The target is a fungal N-terminal domain-containing protein from Colletotrichum, possibly a single domain of it.

Target sequence: MTDPLSIATGLIALIQVTAQATIYLKDVNDGGKERTKMRDELRSLTCLLEMIHDRVEEQREPENEDGLNPAAMAYLSGPDGPLERMKVTMEEIVSKLAPQAGFRRLAQPFKWPFEKKDALELFGAMERLKSHFTLVLQNDLL

Starting minibinder sequence: SPRIDALGYALGIAFQLMARAISEVKSSSDDGDDSDSKRELLRLAFRAFRLSLRLFLDVDDDES

The predicted pose of the binder on its target:
Amino acid sequence: MTDPLSIATGLIALIQVTAQATIYLKDVNDGGKERTKMRDELRSLTCLLEMIHDRVEEQREPENEDGLNPAAMAYLSGPDGPLERMKVTMEEIVSKLAPQAGFRRLAQPFKWPFEKKDALELFGAMERLKSHFTLVLQNDLL
Amino acid sequence: SPRIDALGYALGIAFQLMARAISEVKSSSDDGDDSDSKRELLRLAFRAFRLSLRLFLDVDDDES
């Protein structure tokens, strides 16, 4: 059974991974508008995840009026739900942006690593995630 | 810049502390005082992480 504490921990882990992607992206020196768009998307997703995390933490307080409803919690944490899709998406981004181990890592962080098709798919996935998280925060999901 | 380097180092430490705190929460049982203690530590580590990240990104964005 997924509880609010497990969801909060998962959100924190996602925020950490998303922040890591943001930091690696700062070392990339090309990519043009695609790099700028990814930076903006990562920043937006980080903000949304932090807001959701804070709502989940409010459910632990004696007052529950400001927290997320149970349907929103179940939606977020379901199989193939937004949190799982966010995890998969961010792990892919980090894996491409992360420096290589050893002496070869000096070359990797300075180049935009995404082919155009792959970047478009990632942007689409991130846009859909932003929509889902925004609806959760507005409590319009159900 | 020495200011950006110092903030980057602090952020790196915050990343390490948060990763450790997450791991300890995920590995602990839900029964007992130890679990509550580790979750409170994670909250504190996360608050420190959010601050370190904000400071690093704000300073780096201001440098030209």

All structures and binding effects described here are computed, not measured.

## Design 1

F15->L is disfavored by the calculation. In the binder's first helix, F15 packs against target Q16, A19, Q20 and I23. Leucine loses the A19 contact and a backbone hydrogen bond to Q16, while binder L42 loses target T9. The smaller side chain probably covers this patch less well. The starting design remains the template.

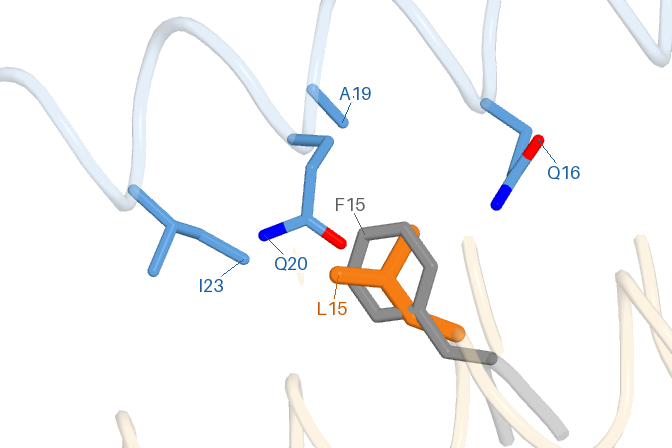
F15->L beside target Q16, A19, Q20 and I23, with the old side chain gray, the new one orange and target residues blue. The close-ups each come from a single predicted structure, whose polar contacts are dashed; the text follows the consensus of the predictions, so the two can differ.

## Design 2

The calculation strongly disfavors L42->W/F46->L. In the template's second helix, L42 rests on target T9 and I12, and F46 on target I12, I15 and H53. The variant has no reliable pose, so crowding by tryptophan and lost aromatic packing are only possible explanations.

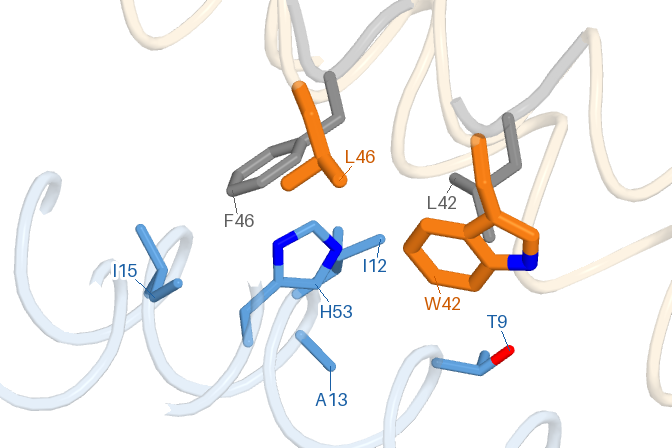
L42->W/F46->L laid onto the template's pose, near target T9, I12, I15 and H53.

## Design 3

F46->W/D61->T is disfavored. It enlarges the ring facing target I12, I15 and H53 and removes the carboxylate that pairs with target K26. The predicted placement is uncertain, and either mutation could be responsible.

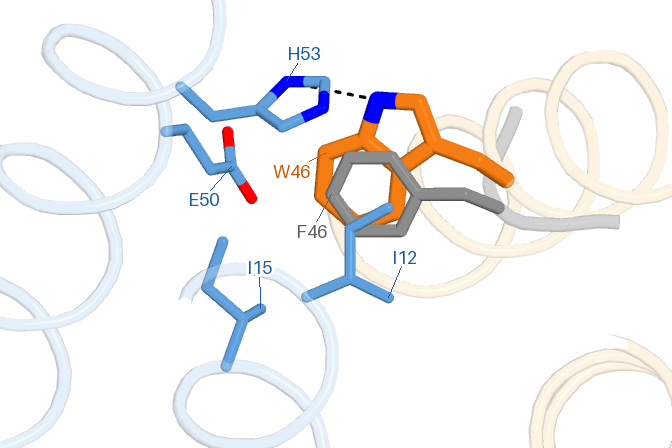
F46->W near target I12, I15, E50 and H53.

## Design 4

A19->L/L42->K/L57->I is strongly disfavored. Binder A19 only grazes target Q16, while L42 packs on target T9 and I12, and L57 on target K26. A charge against nonpolar I12 is plausibly costly, but without a dependable model of the complex the mutations cannot be separated.

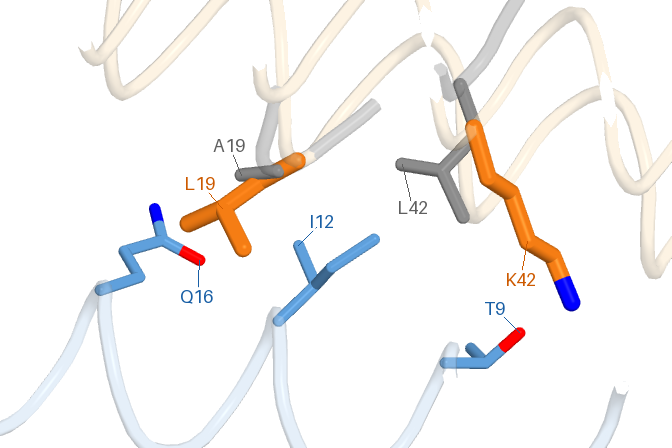
A19->L and L42->K laid onto the template's pose, near target T9, I12 and Q16.

## Design 5

The calculation strongly disfavors V25->A/L53->A. Binder V25 makes little contact with target T9, whereas L53 lies against target A19 and I23. Trimming both to alanine may weaken the interface or the packing between the binder's helices; the variant's pose is too uncertain to tell.

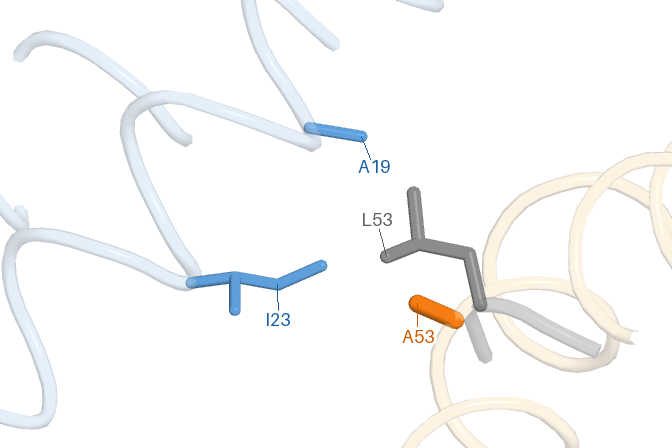
L53->A near target A19 and I23.

## Design 6

R43->K/R50->N is also strongly disfavored. Binder R43 forms a salt bridge with target E57 but lies near the like-charged target R60, and binder R50 pairs with target E50 and D54. Asparagine removes a positive charge facing this acidic patch, a possible cost, although no trustworthy pose emerges.

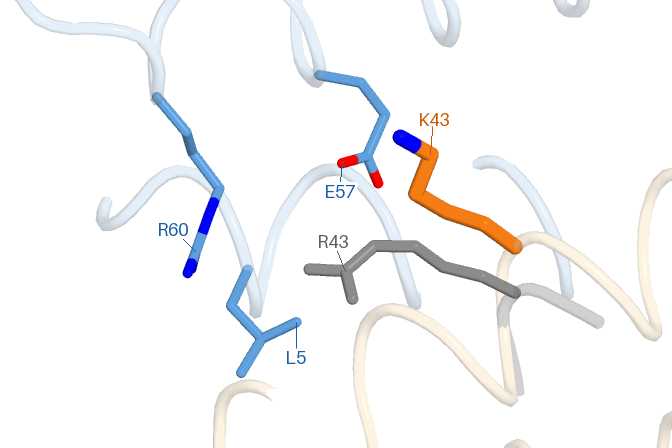
R43->K near target L5, E57 and R60.

## Design 7

I22->V/R50->K is disfavored by the calculation. Valine shortens the side chain covering target I12 and A13, while lysine preserves the charge facing target E50 and D54. The new contacts cannot be assigned reliably. The template is still the starting design.

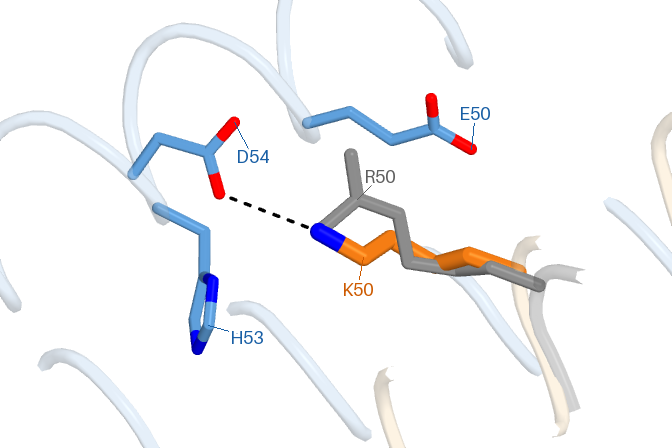
R50->K near target E50, H53 and D54.

## Design 8

The calculation favors A19->S. The alanine in the binder's first helix scarcely reaches target Q16, whereas serine hydrogen-bonds to it. A hydroxyl suits the glutamine amide and adds little bulk, which probably explains the gain. This design becomes the template.

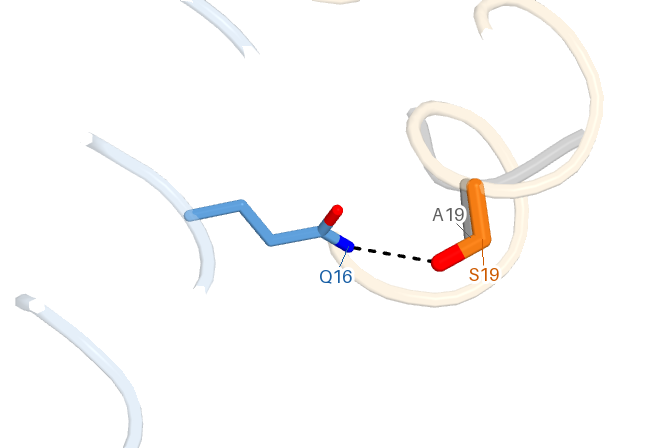
A19->S beside target Q16.

## Design 9

D61->E is neutral in the calculation. In the current template, binder D61 forms salt bridges with target K26 and R43. Glutamate keeps only the R43 pairing, and binder L57 also loses target K26, suggesting that these particular lysine contacts contribute little. The mutation is not retained.

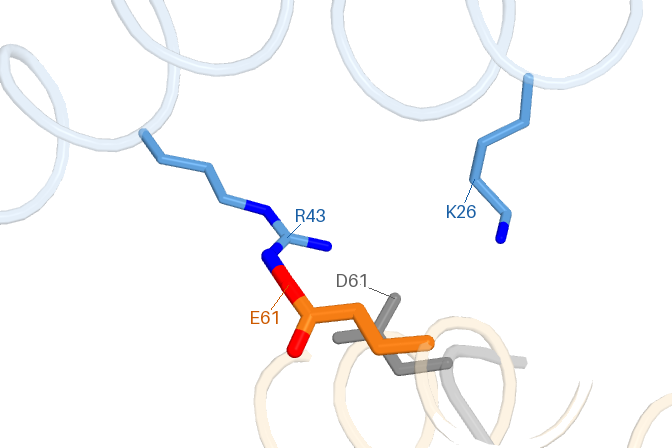
D61->E near target K26 and R43.

## Design 10

D60->F/D61->E is neither favored nor disfavored. Phenylalanine trades a salt bridge with target K26 for packing on target T22, K26, R35 and R39, and E61 pairs with target R43. Binder I4 and F56 gain contacts, but F15 loses target A19 and I23, and L57 loses target K26. Gains and losses appear to cancel, and the template is unchanged.

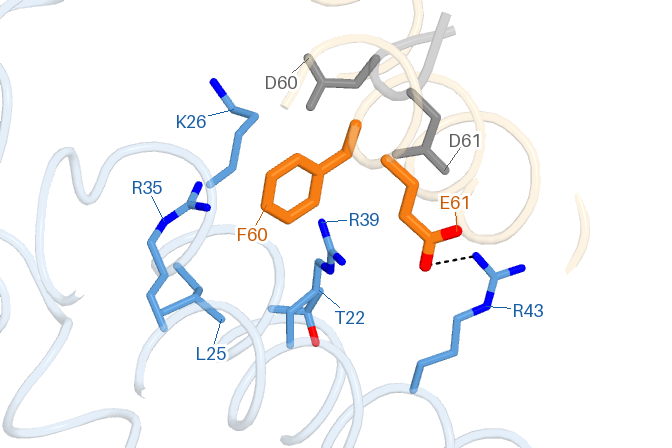
D60->F/D61->E among target T22, L25, K26, R35, R39 and R43.

## Design 11

The calculation strongly disfavors L11->Y/R50->E. Tyrosine replaces a leucine packed on target I23, and glutamate reverses the charge facing target E50 and D54. Repulsion is a reasonable inference, but the pose is unresolved and the larger ring may also contribute.

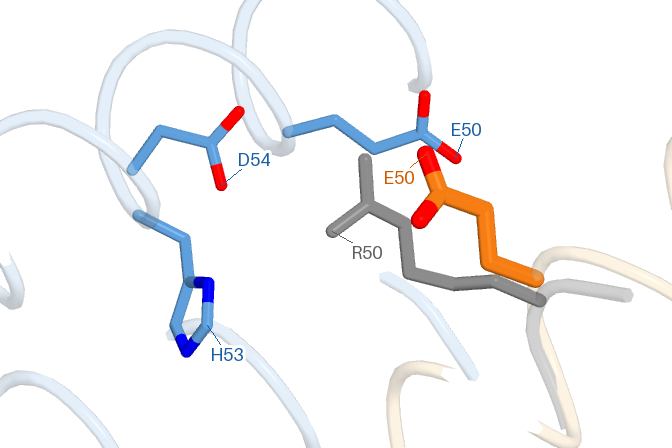
R50->E near target E50, H53 and D54.

## Design 12

F15->L/D34->P/D60->F is favored. In the binder's loop, D34 has no persistent target contact, whereas proline packs on target L5. F60 lies against target T22, L25, K26, R35 and R39, whose long side chains offer nonpolar surface even where their tips are charged. Binder I4 and D5 now engage target K26. L15 keeps the backbone hydrogen bond to target Q16 but gives up target A19 and I23.

F15->L alone is disfavored and D60->F brings no gain in design 10, so the benefit may come from the proline or from the combination. All three mutations enter the template.

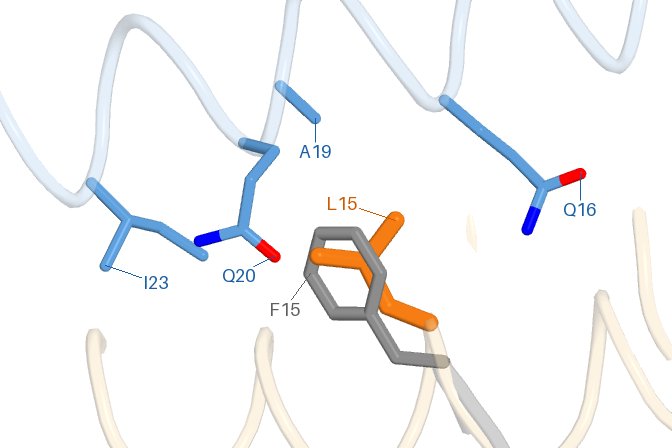
F15->L beside target Q16, A19, Q20 and I23.

## Design 13

I4->E/F60->L is strongly disfavored. Binder I4 packs on target K26, which glutamate hardly contacts despite its complementary charge. L60 keeps target K26 but loses T22, L25, R35 and R39, and binder F56 and L57 also lose target T22. Reduced packing in this region is the likely cause, though neither mutation is isolated.

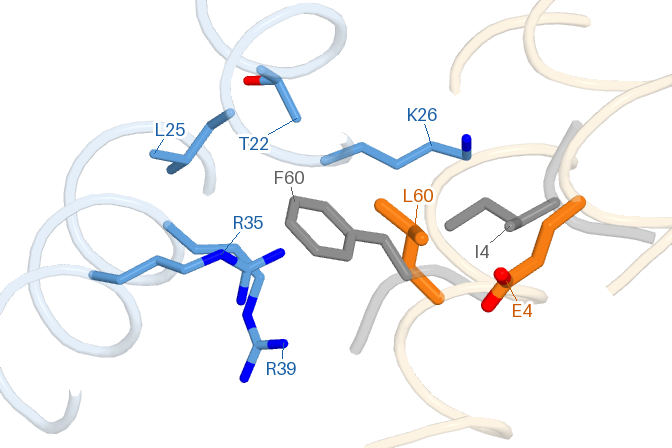
I4->E/F60->L near target T22, L25, K26, R35 and R39.

## Design 14

The calculation favors I22->L/R54->H. In this template binder I22 packs only on target I12, while leucine also reaches T9 and A13, perhaps because it branches farther from the backbone. Binder R54 has no lasting target contact, but histidine packs on target E50 and hydrogen-bonds to it. Either change could supply the gain, and both are carried forward.

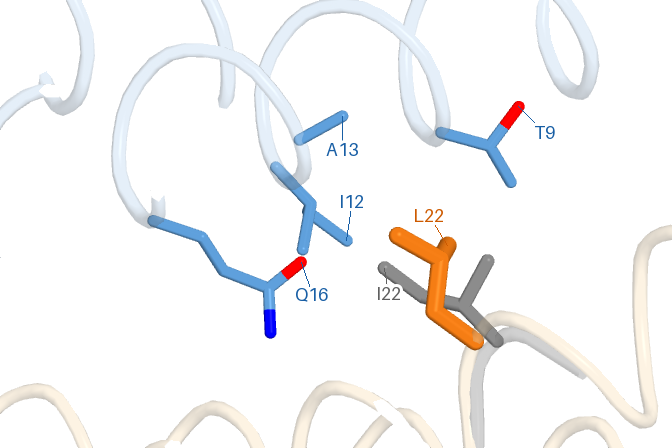
I22->L beside target T9, I12, A13 and Q16.

## Design 15

R50->K/D61->E leaves the calculated outcome essentially unchanged. K50 still packs on target E50 but loses the salt bridges to E50 and D54. E61 keeps the salt bridge to target R43 but not that to R39, and binder H54 gains a hydrogen bond to target R43. The lost pairings thus seem dispensable or compensated here, which hints that I22->V contributes to the result of design 7. The template stays as it is.

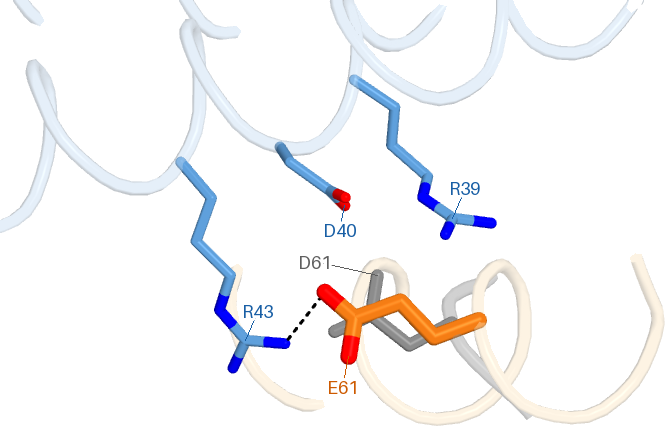
D61->E near target R39, D40 and R43.

## Design 16

G8->T/K26->Q is favored by the calculation. Threonine adds a side chain to the binder's first helix that packs on target K26, where glycine makes no regular contact. Binder position 26 stays peripheral, grazing target T9 and A13 as lysine and only T9 as glutamine. Binder R39 gains packing on target L5, while L15 loses its backbone hydrogen bond to target Q16. The added packing may account for the gain, but the mutations are not tested separately. Both are kept.

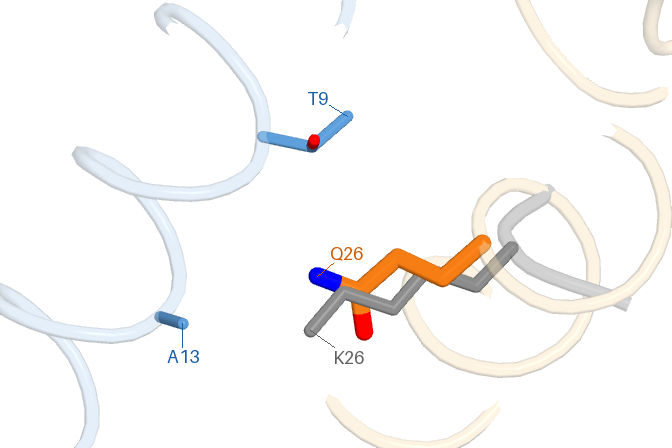
K26->Q near target T9 and A13.

## Final design

Design 16 is the best overall. The calculation strongly favors it over the starting design and models its interface with confidence. It carries G8->T/F15->L/A19->S/I22->L/K26->Q/D34->P/R54->H/D60->F.

Final sequence: SPRIDALTYALGIALQLMSRALSEVQSSSDDGDPSDSKRELLRLAFRAFRLSLHLFLDVFDDES

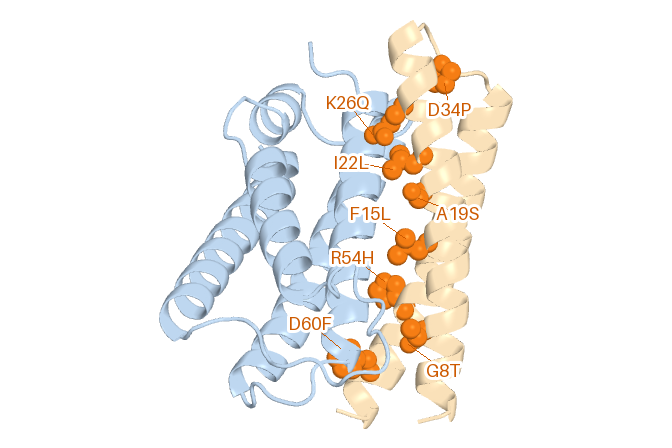
The final complex, with the target pale blue, the binder pale orange and side chains that differ from the start as orange spheres.

The predictions favor nonpolar coverage of the target's helical face from T9 to I23. Binder M18, L22, L42 and F46 surround target I12, F49 and L53 cover target A19, and L11 meets target I23. Target Q16 suits a small hydrogen-bonding partner, serine at binder position 19, the only gain traced to a single mutation.

At one end of the interface, the favored designs place binder P34 against target L5. At the other, they pack binder I4, T8, F56 and F60 around target K26, with the F60 ring extending to neighboring target side chains.

Polar partners complete the site. Target E50 and D54 face a positive residue at binder position 50, with binder H54 hydrogen-bonding to E50. Target R39 and R43 face an acidic residue at binder position 61, where aspartate and glutamate fare similarly.

The calculations argue against a neutral or acidic residue at binder position 50, tryptophan or lysine at 42, replacement of F46, and smaller side chains at 53 or 60, or glutamate at 4. Each caution rests on combined mutations, most without a reliable pose, and is correspondingly tentative.